# Interface substitutions in a minibinder against a Bacteroidota effector protein

The target is an effector protein from Bacteroidota, or possibly one domain of it.

Target sequence: MRIGTLSNEFVTYAYQEERDYEAIDDRFLRNTLKAIDYLYKNSLLTISFEDDGEMKHVDIIDVLVADTAHEISIVSGPKNAYNPALNSVMFLDTHGAVFRKNHRKKWFQSNKGFNSPVALLSHELIHCYNELYQTEDYHERKQDHSPRNEKVDHDGRDLSFPNAEEAFVIKMTNQVAKRLGEDKRSNYGRSYYPVEDVLSTKKKRKG

Starting binder sequence: RRIRAFVARRPGGRYRLFTPLNGKWRANEFRARRLEDVREMVRDFFSFSGIEADVEELDDPKVTIEDVERLDR

Predicted starting complex, target first:
Amino acid sequence: MRIGTLSNEFVTYAYQEERDYEAIDDRFLRNTLKAIDYLYKNSLLTISFEDDGEMKHVDIIDVLVADTAHEISIVSGPKNAYNPALNSVMFLDTHGAVFRKNHRKKWFQSNKGFNSPVALLSHELIHCYNELYQTEDYHERKQDHSPRNEKVDHDGRDLSFPNAEEAFVIKMTNQVAKRLGEDKRSNYGRSYYPVEDVLSTKKKRKG
Amino acid sequence: RRIRAFVARRPGGRYRLFTPLNGKWRANEFRARRLEDVREMVRDFFSFSGIEADVEELDDPKVTIEDVERLDR
């Protein structure tokens, strides 16, 4: 698994117990290493799902780091996305996501949820795992456009999952979000906002 | 900067893509709806790094990495 730098260099990921992030000048490399080290050290990107009637438990980082059959990469970009053509995760390391919760128990509770960049990175890495290691299920879900409809946002965007793969990955990412102490999602709609740190949901202050 | 990439059509709505990535040629086979979607995916990947990717279609579905290495010369 390789990380593309802002200067278009590639670095092979290797876990280090006590990495000095402040010594890394390239912001994208620094943030991405911080996110992956955090997930890997604490086994946070572990998903549980049913496969052929059996429950599977997978540490996604452990599987992707050990892969020698594919050229897996994480690269900087203006959005979070998995690109199956290049086995690559596009990562927006400077922004979290804000989304609408489907329900409130009480009128004074916020109807907004927040996910850190590391949670959004986890989402795309799960797509990568699915495409490479659950290949037929991945393609079946990508072609299945029947997920439950969600409300359309005020901009006319469809909040429904575009396909069963996105619905599945949101369900799996909610397992990760729980371990991160972050909010769970039940729809596809979201907006990006700048954060203080790649591991944080805290909004970056202006000025 | 510019790079060349090559794509061959495969049975079942599949494409075999050859890209110069991480200092070497690689091959990947995946499903896509249209060739233009493949072109967009490749251009998007390279464009944020300031790299313009030219995607050329090859007519031979049995093309190998070795063939592509010769074409790139």

All structures and binding effects described here are computed rather than measured.

## The binder's sheet face

The first design applies N28V to the starting binder, the initial baseline. N28, in strand 3, hydrogen-bonds to the backbone of target loop residues P84 and A85. Note on N28V: predicted binding goes down sharply. No reliable pose emerges, plausibly because the valine side chain cannot form these bonds.

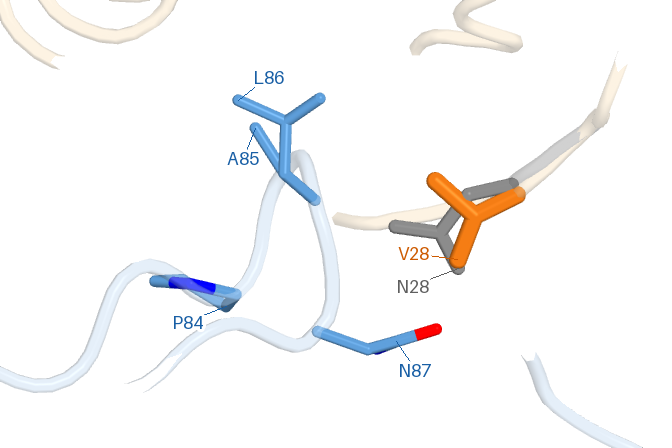
N28V overlaid on the baseline pose, with the old side chain gray, the new one orange and target P84, A85, L86 and N87 blue. The close-ups each come from a single predicted structure, whose polar contacts are dashed; some don't hold up in repeat predictions, and the text doesn't count them.

R31P replaces a strand 3 arginine that forms a salt bridge with target E136 and rests against H139. The R31P variant of the binder loses predicted affinity. Its placement is uncertain, but proline removes the charge and may also distort the strand.

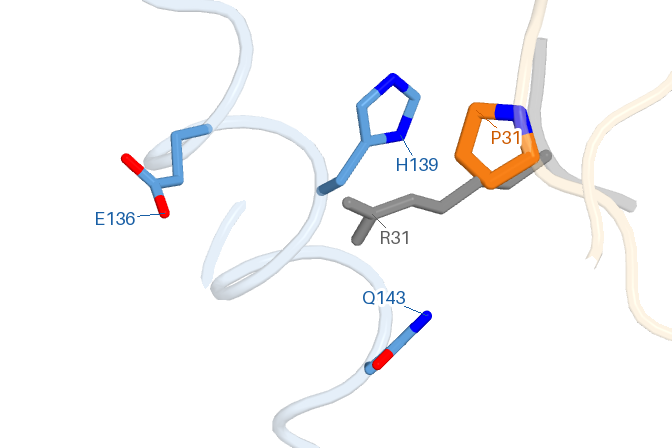
R31P beside target E136, H139 and Q143.

The next design pairs F30N in strand 3 with S49N in helix 1. F30 lies against target P84 and A85, whereas S49 has no consistent partner. For this variant, the computed affinity declines. The model gives no dependable pose; lost nonpolar contact at position 30 could contribute, but the two effects cannot be separated.

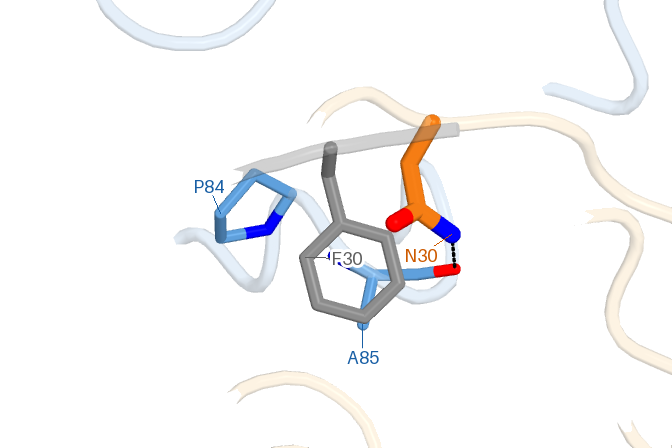
F30N beside target P84 and A85.

N28W puts a bulky ring in place of the asparagine that bonds to the backbone of target P84 and A85. With N28W, predicted binding falls steeply. The complex is poorly defined, and tryptophan probably cannot reproduce the small amide's bonding geometry.

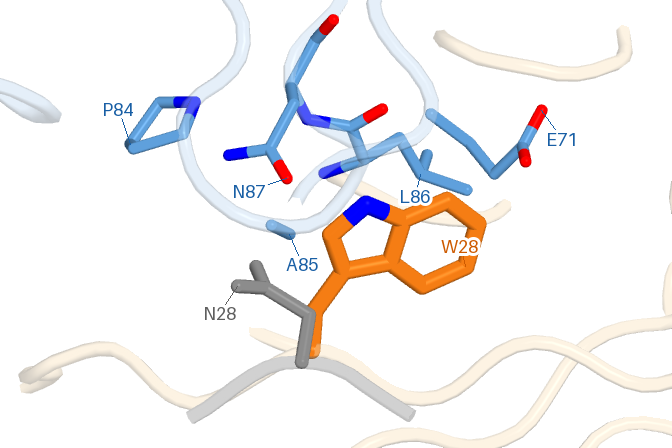
N28W overlaid on the baseline pose, with target E71, P84, A85, L86 and N87.

L17Y changes a strand 2 leucine that sits against target A85 and L86. This variant is predicted to lose much of its affinity. No clear binding mode appears, perhaps because tyrosine is too large or polar for this nonpolar contact.

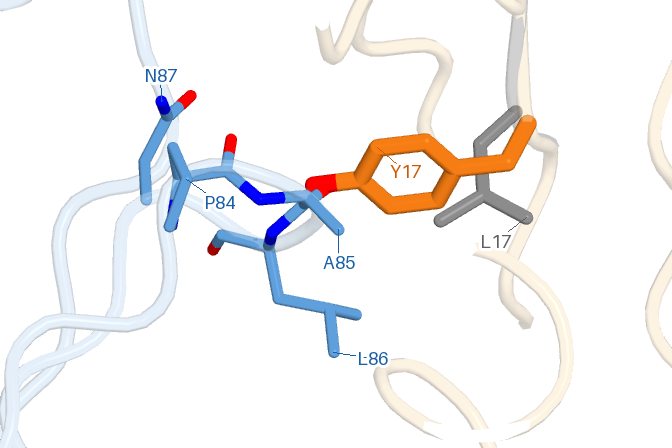
L17Y overlaid on the baseline pose, with target P84, A85, L86 and N87.

N28M offers a flexible side chain where asparagine bonds to the target's P84 and A85 backbone. For the N28M variant, modelled affinity declines sharply. The pose is again unresolved. That valine, tryptophan and methionine fare alike suggests a need for the amide's hydrogen bonds beyond mere shape.

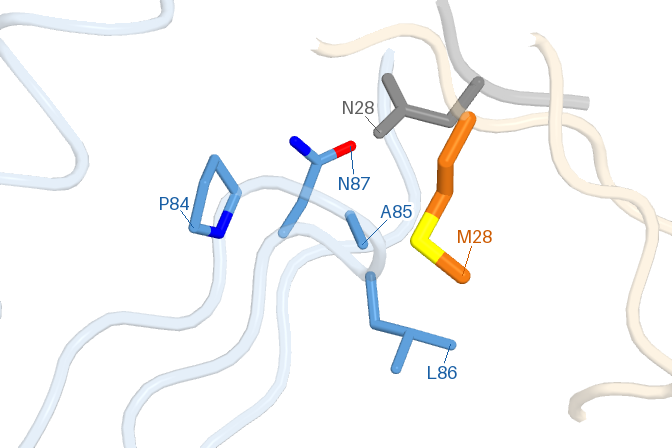
N28M overlaid on the baseline pose, with target P84, A85, L86 and N87.

## Helix 1 and the adjoining strands

F45V shrinks a helix 1 residue that contacts target V75, L86 and S88. Note on F45V: expected binding goes down greatly. The binder cannot be placed reliably, and valine is probably too short to span the surface the ring covers.

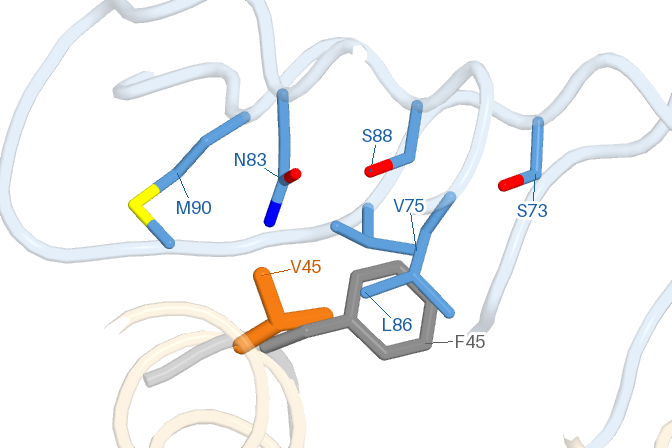
F45V overlaid on the baseline pose, with target S73, V75, N83, L86, S88 and M90.

L17A, still on the starting baseline, trims the leucine that meets target A85 and L86. The L17A variant loses predicted affinity. A17 only grazes A85, and binder N28 gives up its bond to the target P84 backbone. Binder N22 reaches target E9 and binder R26 bonds to target S73, while binder K24 nears the similarly charged target R2. Together with L17Y, this suggests that leucine's size suits the site.

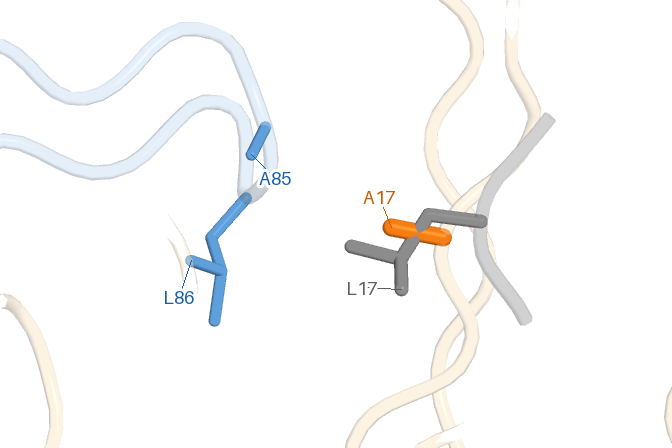
L17A beside target A85 and L86.

F48A removes a helix 1 ring that leans on target M90. For the F48A variant, predicted affinity improves greatly, and it becomes the baseline. A48 contacts target P78 as well as M90. Binder L21 now meets target L6, binder N22 makes a backbone-to-backbone hydrogen bond with L6, and binder R26 bonds to target S73. The ring may have kept the binder from seating closely.

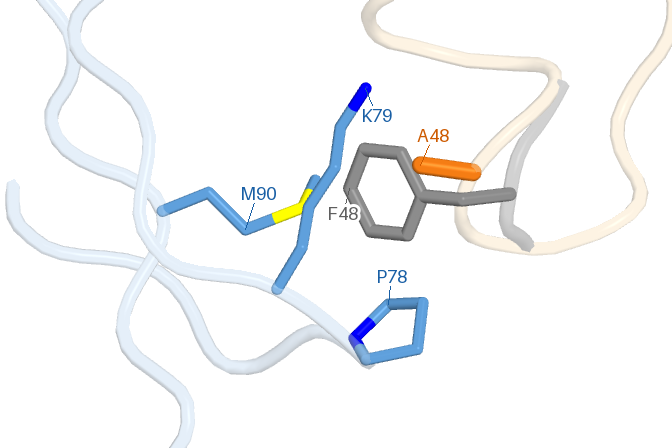
F48A with target P78, K79 and M90, the earlier binder overlaid on the new pose.

The next design combines F30V with the loop substitution R33E. In this baseline, F30 contacts target A85 and R33 just brushes target Q143. With this pair, predicted binding goes up, and both are carried forward. V30 keeps the A85 contact, while E33 has no stable partner. Valine's preference for strands may help, but the contacts do not explain the gain or assign it to either substitution.

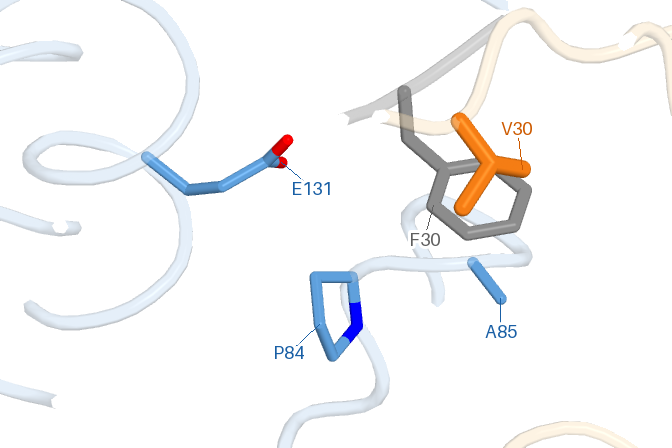
F30V beside target P84, A85 and E131.

F45L and A48V alter helix 1 together. F45 now covers target L6, V75, N83, L86, S88 and M90, and A48 meets target P78 and M90. The double variant loses a great deal of computed affinity. No trustworthy pose results. Losing the broad ring, crowding position 48, or both could be responsible.

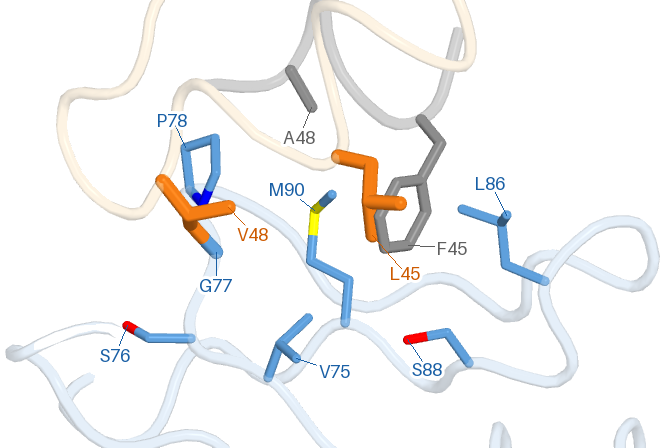
F45L and A48V beside target V75, S76, G77, P78, L86, S88 and M90.

P20T and A48G change a strand 2 proline that skims target L6 and the alanine against target P78 and M90. For this variant, modelled affinity declines. T20 has no lasting contact, G48 bonds backbone to backbone with target S76, and the binder shifts. Binder L17 leaves target A85, binder L21 trades target L6 for R2, and binder N22 trades target E9 for F10. Glycine may loosen the helix, although P20T could also contribute.

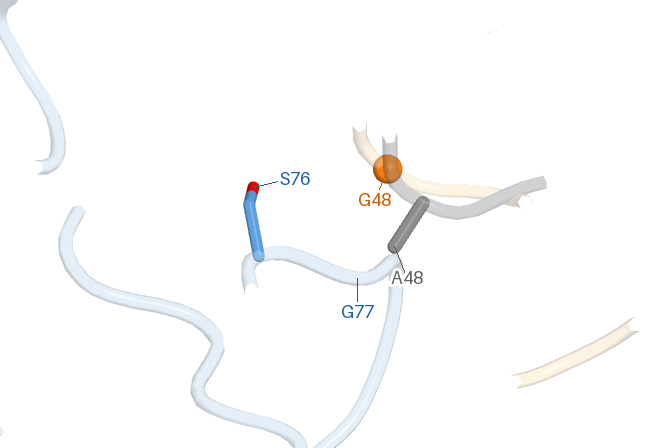
A48G with target S76 and G77, the earlier binder overlaid on the new pose.

## Contacts along target N83 to N87

M41Q changes a helix 1 residue that lies against target P84 and A85 and bonds through its own backbone to target N83. Note on M41Q: predicted binding stays about level, and the baseline retains methionine. Q41 preserves these contacts and adds a hydrogen bond to the A85 backbone, whose benefit may be offset by the cost of burying a polar group.

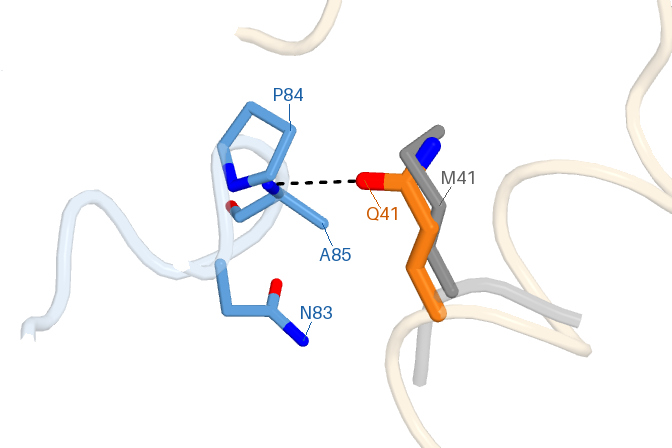
M41Q beside target N83, P84 and A85.

N28V is next applied to the current baseline, where N28 touches target L86 and hydrogen-bonds to target N87. The variant suffers a large loss of predicted affinity. V28 fits against target A85, L86 and N87 but lacks the hydrogen bond, suggesting that packing cannot replace polar pairing here.

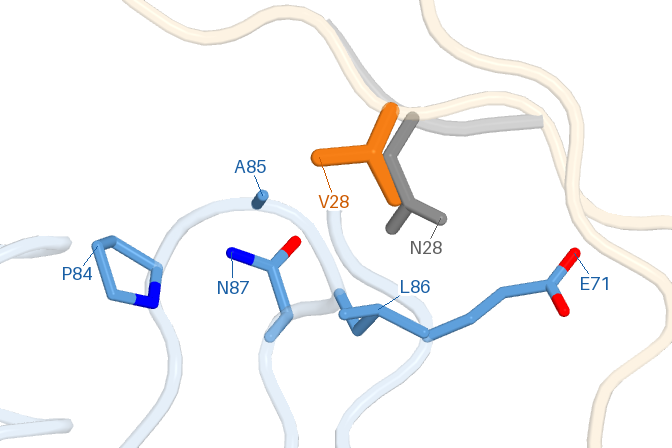
N28V beside target E71, P84, A85, L86 and N87.

## The end of helix 1 and the following loop

S49L enlarges a helix 1 serine that only lightly contacts target L6, S76, G77, P78 and M90. For the S49L variant, computed affinity improves, and it becomes the baseline. L49 rests against target L6 and M90, probably filling nonpolar space that serine leaves open. Binder N28 gains a bond to the target L86 backbone, binder N22 moves from target E9 to F10, and binder L21 and F45 release target L6.

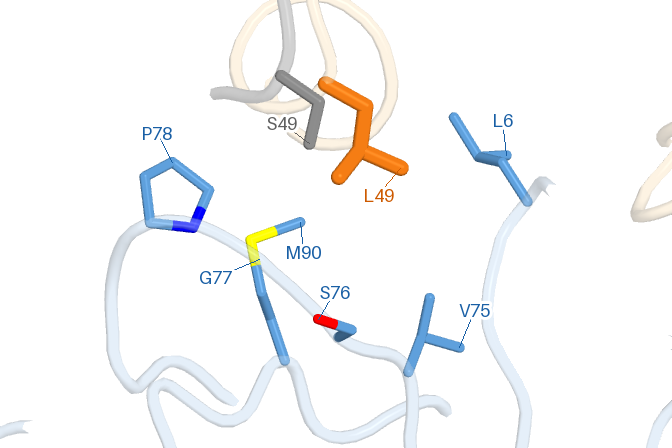
S49L beside target L6, V75, S76, G77, P78 and M90.

I51R introduces a charge at a binder loop position that contacts target L6. With I51R, predicted binding drops sharply, so isoleucine stays. R51 finds no consistent partner, and binder L17 and N28 lose their packing and backbone hydrogen bond, respectively, with target L86. Arginine likely suits this nonpolar patch poorly and unsettles nearby contacts.

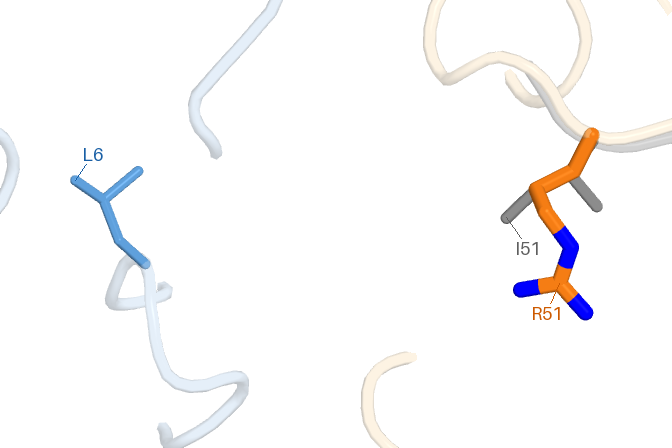
I51R beside target L6.

## The whole interface

The best design carries F30V, R33E, F48A and S49L. Its interface is confidently modelled, and it is predicted to bind far better than the starting binder.

Final binder sequence: RRIRAFVARRPGGRYRLFTPLNGKWRANEVRAERLEDVREMVRDFFSALGIEADVEELDDPKVTIEDVERLDR

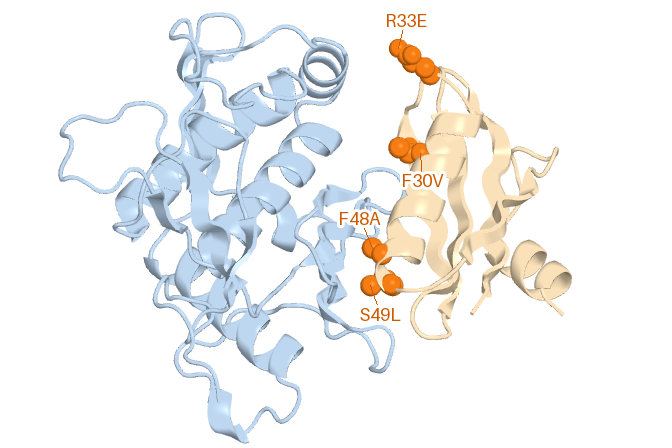
The final complex, with the target pale blue, the binder pale orange and the side chains that differ from the start as orange spheres.

The predictions favor a nonpolar surface around target P84, A85 and L86, supplied by binder L17, V30, M41, F45 and F46, with help from T19. Position 17 prefers leucine to tyrosine or alanine, and position 45 does best with its aromatic ring, whereas position 41 tolerates glutamine. Near target P78, M90 and L6, the favored arrangement is a small alanine at position 48 beside larger aliphatic residues at 49 and 51.

Among polar contacts, the predictions favor asparagine at binder position 28, which in the final model bonds to target N87 and the backbone of E71 and L86. They also favor keeping binder R31 opposite target E136. They argue against hydrophobic replacements at binder position 28, proline at 31, a bulky ring at 48 and arginine at 51.